Engineer: The target is a TfoX/Sxy family protein from Chryseobacterium.

Target sequence: MYNETLVNRIRETLIGEKNVVEKKMFQGLSFMVDDKLCIGVRDNEILCRIDPEKAELELEKNYCRPMMHGGKMMKGYIFISEEGYRHNSDFHYYVNLCLEYNKVVQKTKKK

Starting binder: MDDEFKEALEETLRRVEELERRGEDPEAVAERKRKVKALLELYDLLEDEEGMMVLAFFPPADVEEIEREVRRLRSQ

A model of the two together, with the target as the first chain:
Amino acid sequence: MYNETLVNRIRETLIGEKNVVEKKMFQGLSFMVDDKLCIGVRDNEILCRIDPEKAELELEKNYCRPMMHGGKMMKGYIFISEEGYRHNSDFHYYVNLCLEYNKVVQKTKKK
Amino acid sequence: MDDEFKEALEETLRRVEELERRGEDPEAVAERKRKVKALLELYDLLEDEEGMMVLAFFPPADVEEIEREVRRLRSQ
């Protein structure tokens, strides 16, 4: 389940980007930019894929938490709670961090 | 790094299979085994980034949801 208003807000922000594909799966929706995961939405949270070193700094904020799987922190992936994107400037800050990293990250190839 | 994510699922499967061989709590072990195998199959059918998304960010509600998604992807 995900907040449709939040999804629309992200969709509108990404209108100028080329090659954006939305993928709905289970409880969330993701924005793939240039065939790479960029931004996700689950409930009222934004998943941000950003530079891993910047993610470590952002995790010092109480409204940011790491993506964890099996007790392992997935570097470069953080969840932003509603407090962290409530103001428009903060929302665009995180979207821009995602877009900046998306331009330099390489596609994960399947082995 | 992405291989580490799949490796964690494979390790979980190995532990569940050991519990199965010991006969400990067979109904719960069978359910856990079914879920882990379905997650591994789903991960293999998705691109690596989609697999990470599915398993880490958008967890399914139950094993049937995972199995339906696997069937959907195989029919593409």

Analyst: Every structure and outcome here is computed by a prediction model, and none is measured.

Engineer: The first round is E49N. The binder's E49 forms a salt bridge with target R49 and hydrogen bonds to L37's backbone and T108. What happens?

Analyst: Predicted binding is reduced, and the variant has no reliable placement. Asparagine is shorter and neutral, so it probably cannot preserve that polar network.

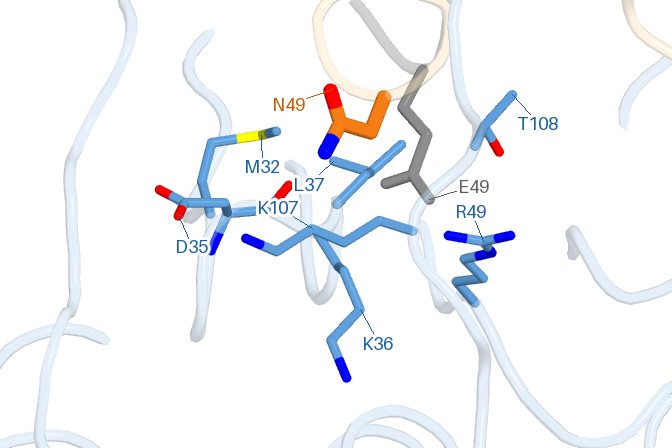
E49N is overlaid on the earlier pose near target L37, R49 and T108, with the old side chain gray, the new orange and target residues blue. Dashes in these pictures mark polar contacts in a single prediction; only those that persist from model to model count as bonds in the text.

Engineer: What about D2E+F57Y? D2 hydrogen-bonds to target T108, while F57 rests against G40, V41, R42 and L47.

Analyst: The modelled interaction gets stronger, making this the incumbent. Y57 hydrogen-bonds to target S30 and the backbone of L29, while E2 only grazes K109 and K111. The added hydroxyl is a plausible cause, though the changes come together.

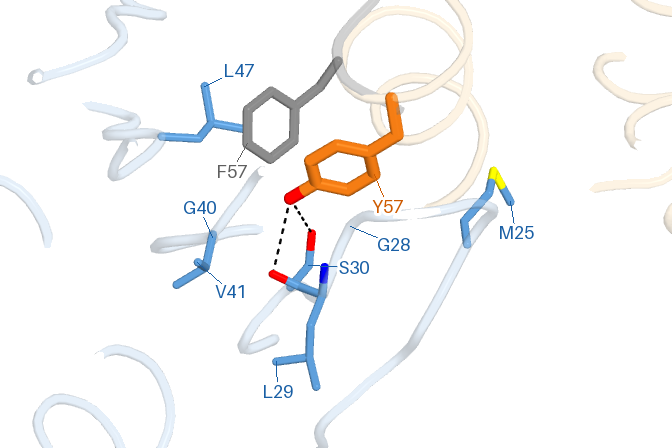
F57Y is shown with target L29, S30 and L47.

Engineer: Next is I66L, in the binder's fourth helix, where I66 touches target F26.

Analyst: This is expected to be a weaker binder, with no dependable pose. Leucine is equally hydrophobic, so its different branching may disturb local packing.

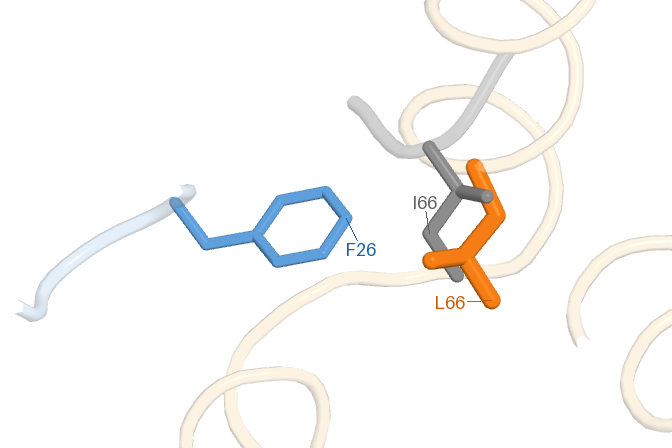
I66L is shown beside target F26.

Engineer: And P59R+E65F? P59, in a loop, skims target R42, and E65 lies against F26.

Analyst: Predicted binding is greatly reduced, and the complex is uncertain. Arginine could repel target R42, or losing proline could loosen the loop, but E65F may also contribute.

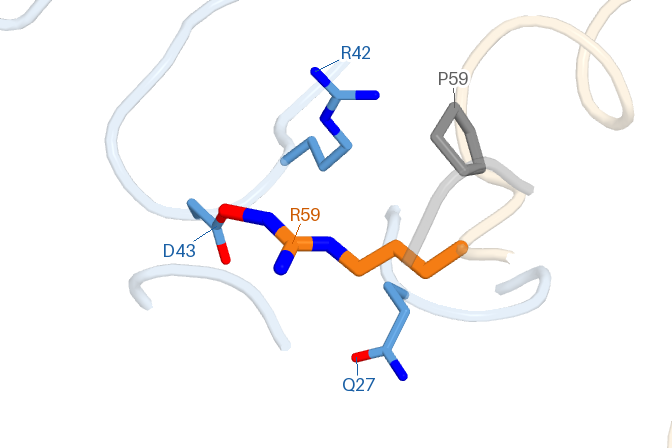
P59R is shown near target Q27, R42 and D43.

Engineer: How does T12Q+Y57V fare? T12 has no consistent target contact; Y57 bonds to L29 and S30 and leans on R42 and L47.

Analyst: The pair is predicted to weaken binding, leaving no trustworthy pose. Valine lacks both ring and hydroxyl, a likely cost, although glutamine's share is unknown.

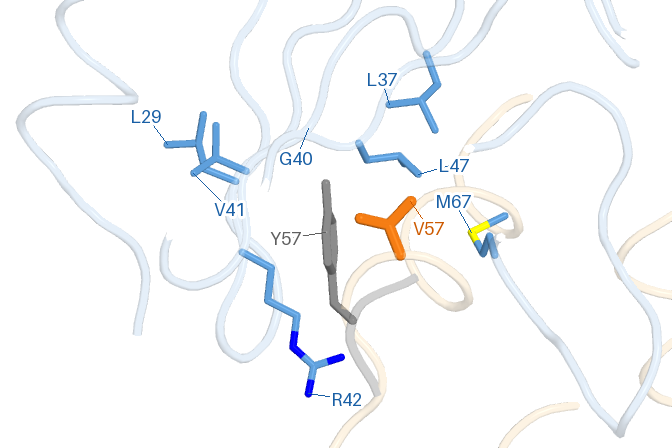
Y57V is shown with target L29, R42 and L47.

Engineer: Now E49M. The glutamate still pairs with target R49 and bonds to L37 and T108.

Analyst: The modelled interaction gets weaker, without a settled placement. Methionine has the length that asparagine lacks, so the two results suggest this site needs the carboxylate itself.

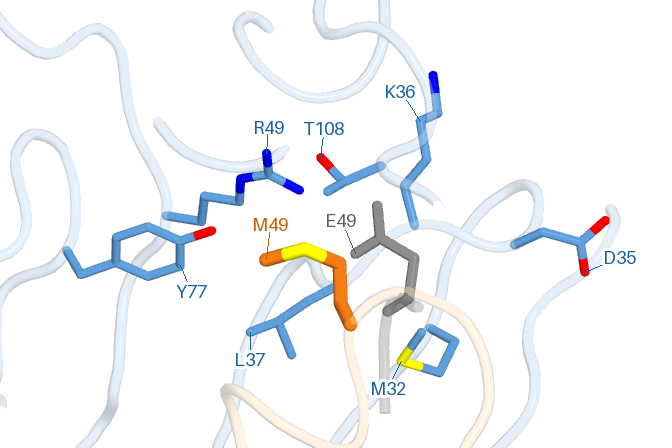
E49M is shown among target L37, R49 and T108.

Engineer: Then T12S+P60H? T12, in the first helix, has no lasting target contact, and P60 touches target Q27.

Analyst: Predicted binding is greatly improved, and this becomes the incumbent. S12 hydrogen-bonds to target H69, the binder's F5 gains contact with M74 and Y77, and H60 has no regular partner. The smaller serine may let the helix settle closer, but neither change is tested alone.

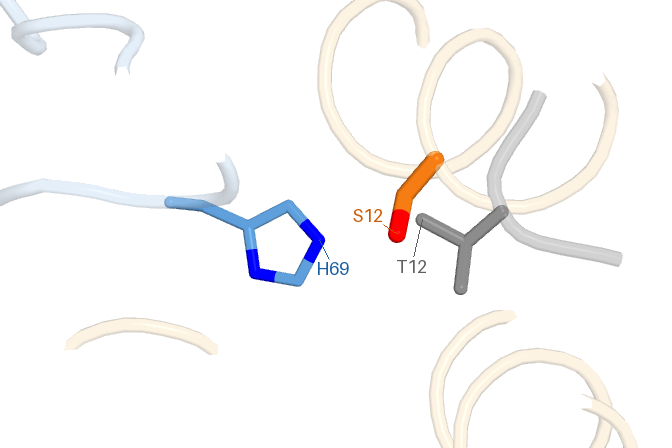
T12S is shown beside target H69.

Engineer: What does E65V do by itself? E65 sits against target F26.

Analyst: It is predicted to weaken binding, so the incumbent stays. Valine still touches F26, and the contacts offer no explanation. Both replacements tried here are hydrophobic, so a polar residue may suit this position better.

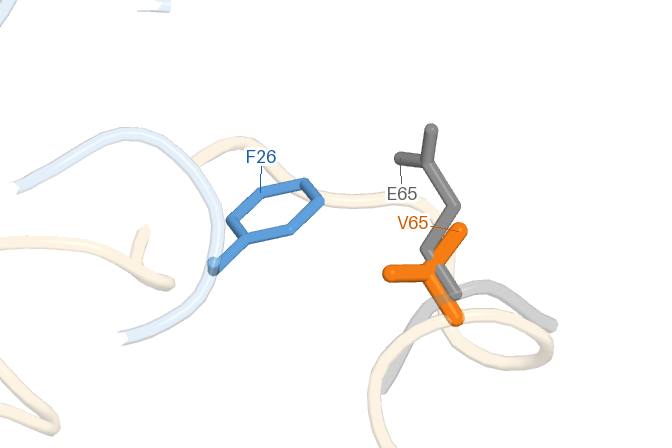
E65V is shown beside target F26.

Engineer: Take E2N+M52V. E2 touches target K109, and M52, in the third helix, meets L37 and Y77.

Analyst: Expect a much weaker binder from this prediction. N2 loses its contact, and the binder's S12 no longer packs against target H69. V52 retains L37 and Y77 but may fill the space less well; either change could be responsible.

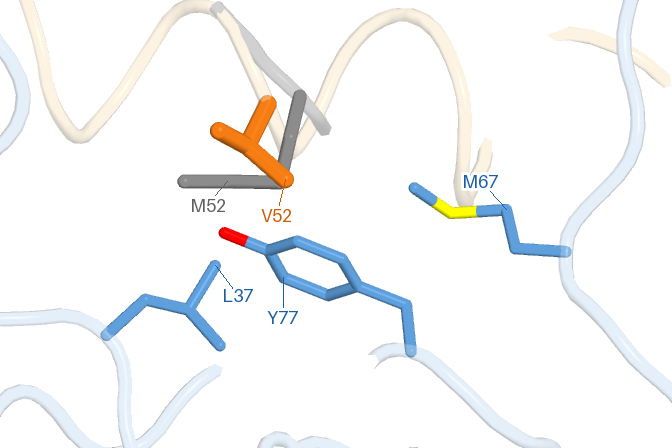
M52V is shown with target L37, M67 and Y77.

Engineer: What about M53K+Y57L? M53 contacts target M25 and S30, while Y57 holds its bonds to L29 and S30.

Analyst: The modelled interaction gets much weaker, and no convincing pose emerges. Leucine cannot supply tyrosine's side-chain hydrogen bonds, and lysine brings charge to a largely uncharged patch. Both could matter.

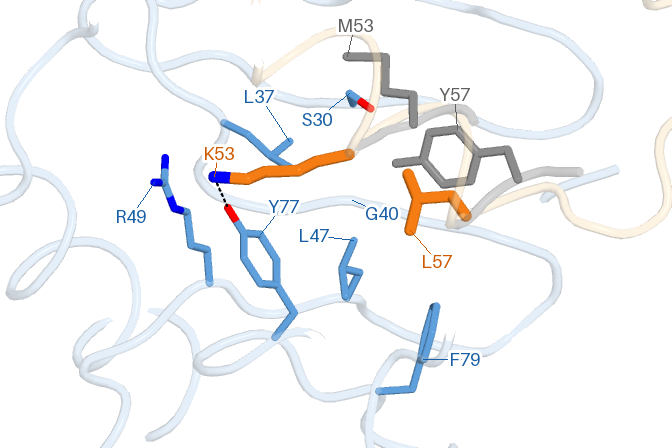
Y57L and M53K are shown near target S30, L37 and L47.

Engineer: Next comes A56M. A56 touches target M67, and its backbone hydrogen-bonds to R42.

Analyst: Predicted binding is sharply reduced. M56 keeps those contacts and adds target L37 and L47, but the neighbouring Y57 loses L47. The larger side chain probably crowds a space that alanine already suits.

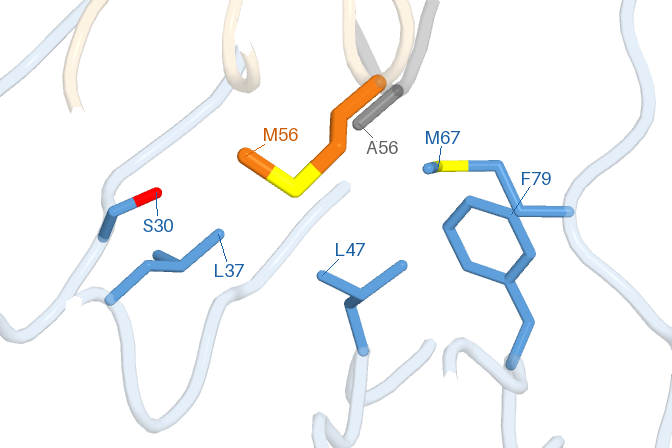
A56M is shown with target L37, L47 and M67.

Engineer: And A8G+M53F? A8 rests on target H69, and M53 on M25 and S30.

Analyst: Together they are predicted to weaken binding substantially. F53 reaches target K23 and M32 as well, but G8 only brushes H69 and G70, and the S12 hydrogen bond disappears. Glycine may loosen the first helix, or the ring may shift the fit.

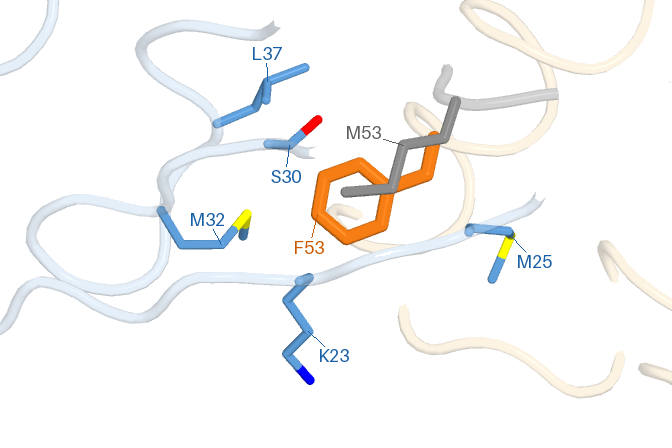
M53F is shown among target K23, M25, S30 and M32.

Engineer: How about M52Y alone? The methionine lies against target L37 and Y77.

Analyst: This is expected to be a much stronger binder, and it takes over as incumbent. Y52 keeps both contacts, adds target M32 and L47, and hydrogen-bonds to S30. Its ring probably fills the hydrophobic hollow while its hydroxyl finds a polar partner, outweighing the loss of E49's bond to L37.

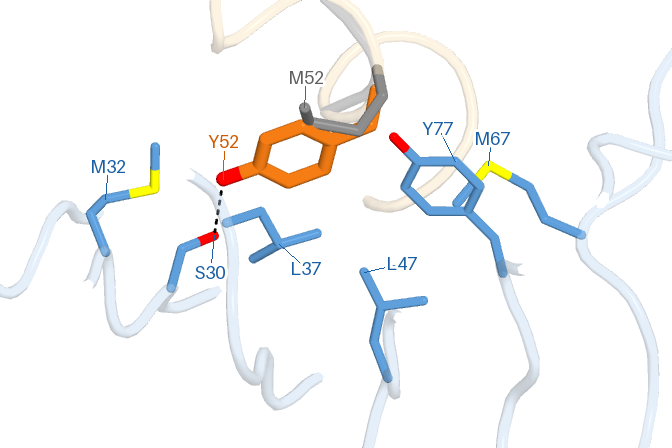
M52Y is shown with target S30, M32, L37, L47 and Y77.

Engineer: Now D48I+E69Y. D48 touches target K109, and E69 touches F26.

Analyst: Predicted binding is greatly reduced. I48 contacts target T108 and K110, and Y69 adds M25, but Y52 loses S30 and M32, and E49 loses its bond to T108's backbone. Removing an acid beside the target's lysine-rich tail may hurt, though the changes cannot be separated.

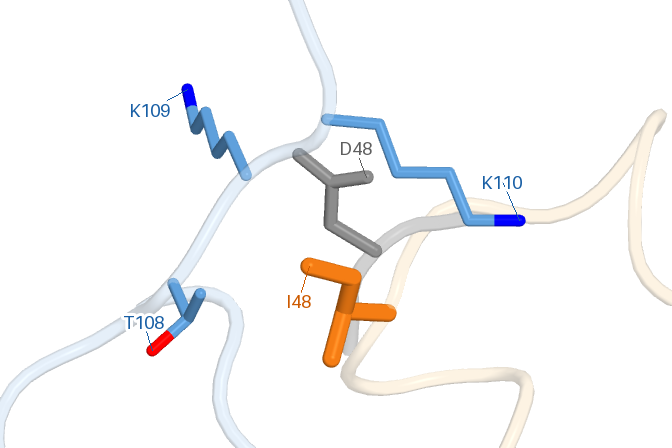
D48I is shown beside target T108, K109 and K110.

Engineer: What follows from A56E? The alanine's backbone still bonds to target R42.

Analyst: The modelled interaction gets far weaker, with no reliable pose. Despite the nearby arginine, glutamate would bring bulk and charge toward target L47 and M67. Together with A56M, this suggests there is little room here.

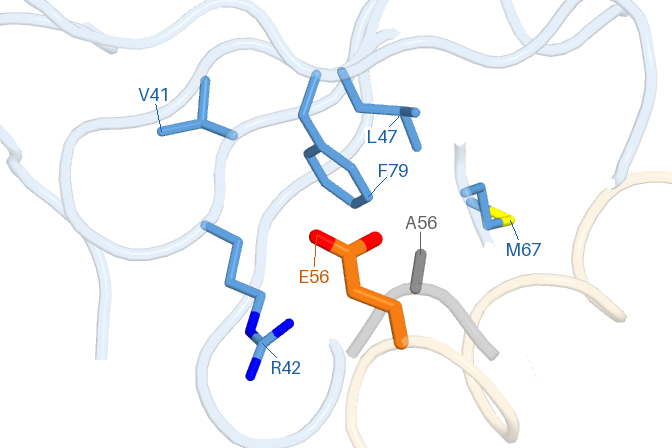
A56E is shown near target R42, L47 and M67.

Engineer: And L39G+Y43P, in the second helix? L39 has no persistent target contact; Y43 lies against target K110 and bonds to it through its backbone.

Analyst: The pair is predicted to weaken binding severely, and the placement is uncertain. Glycine and proline both tend to destabilize helices, so the support for that contact may be lost.

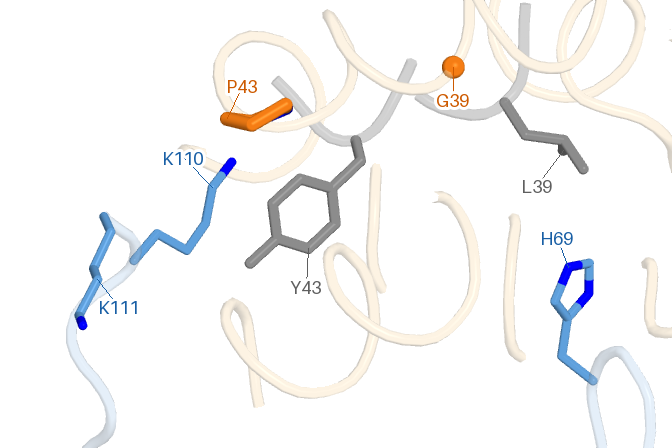
Y43P and L39G are overlaid on the earlier pose near target H69, K110 and K111.

Engineer: Which design comes out best overall?

Analyst: The one carrying D2E+T12S+M52Y+F57Y+P60H. It is expected to be a much stronger binder than the start, and its interface is predicted with confidence.

Final binder: MEDEFKEALEESLRRVEELERRGEDPEAVAERKRKVKALLELYDLLEDEEGYMVLAYFPHADVEEIEREVRRLRSQ

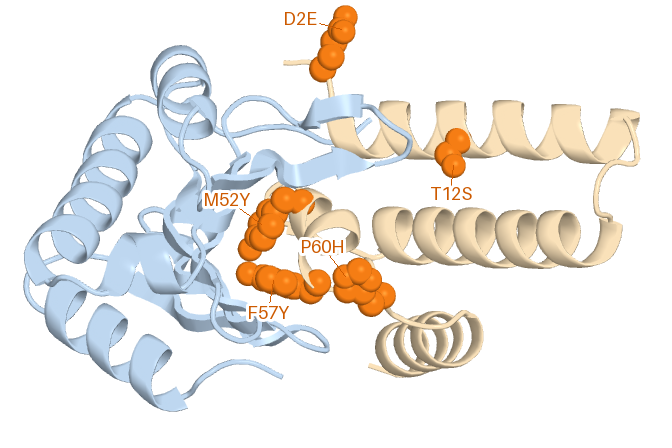
The whole final complex shows the target in pale blue and the binder in pale orange, with side chains that differ from the start as orange spheres.

Engineer: So what does this target want from a binder?

Analyst: The predictions favor a third helix fitted against the target's strands, with side chains that combine packing and hydrogen bonding. Tyrosine at binder position 52 has the clearest support, covering target M32, L37, L47 and Y77 while bonding to S30. Tyrosine at 57 also reaches S30 and L29's backbone, though its evidence comes from paired changes. Between them, position 56 does best as a small alanine, and just before the helix, 49 needs glutamate facing target R49.

Around this core, the favored design sets the binder's A8 and S12 against target H69, F5 against M74 and Y77, M53 against M25, and F58, E65 and E69 against F26. Its Y43, L46 and D48 meet the target's lysine-rich tail.

The predictions argue against neutral replacements at 49, bulk at 56, valine at 65 and leucine at 66. Less directly, they discourage aliphatic residues at 57 and glycine or proline within the helices. Added contacts are no guarantee of better predicted binding, especially when neighbouring residues lose theirs.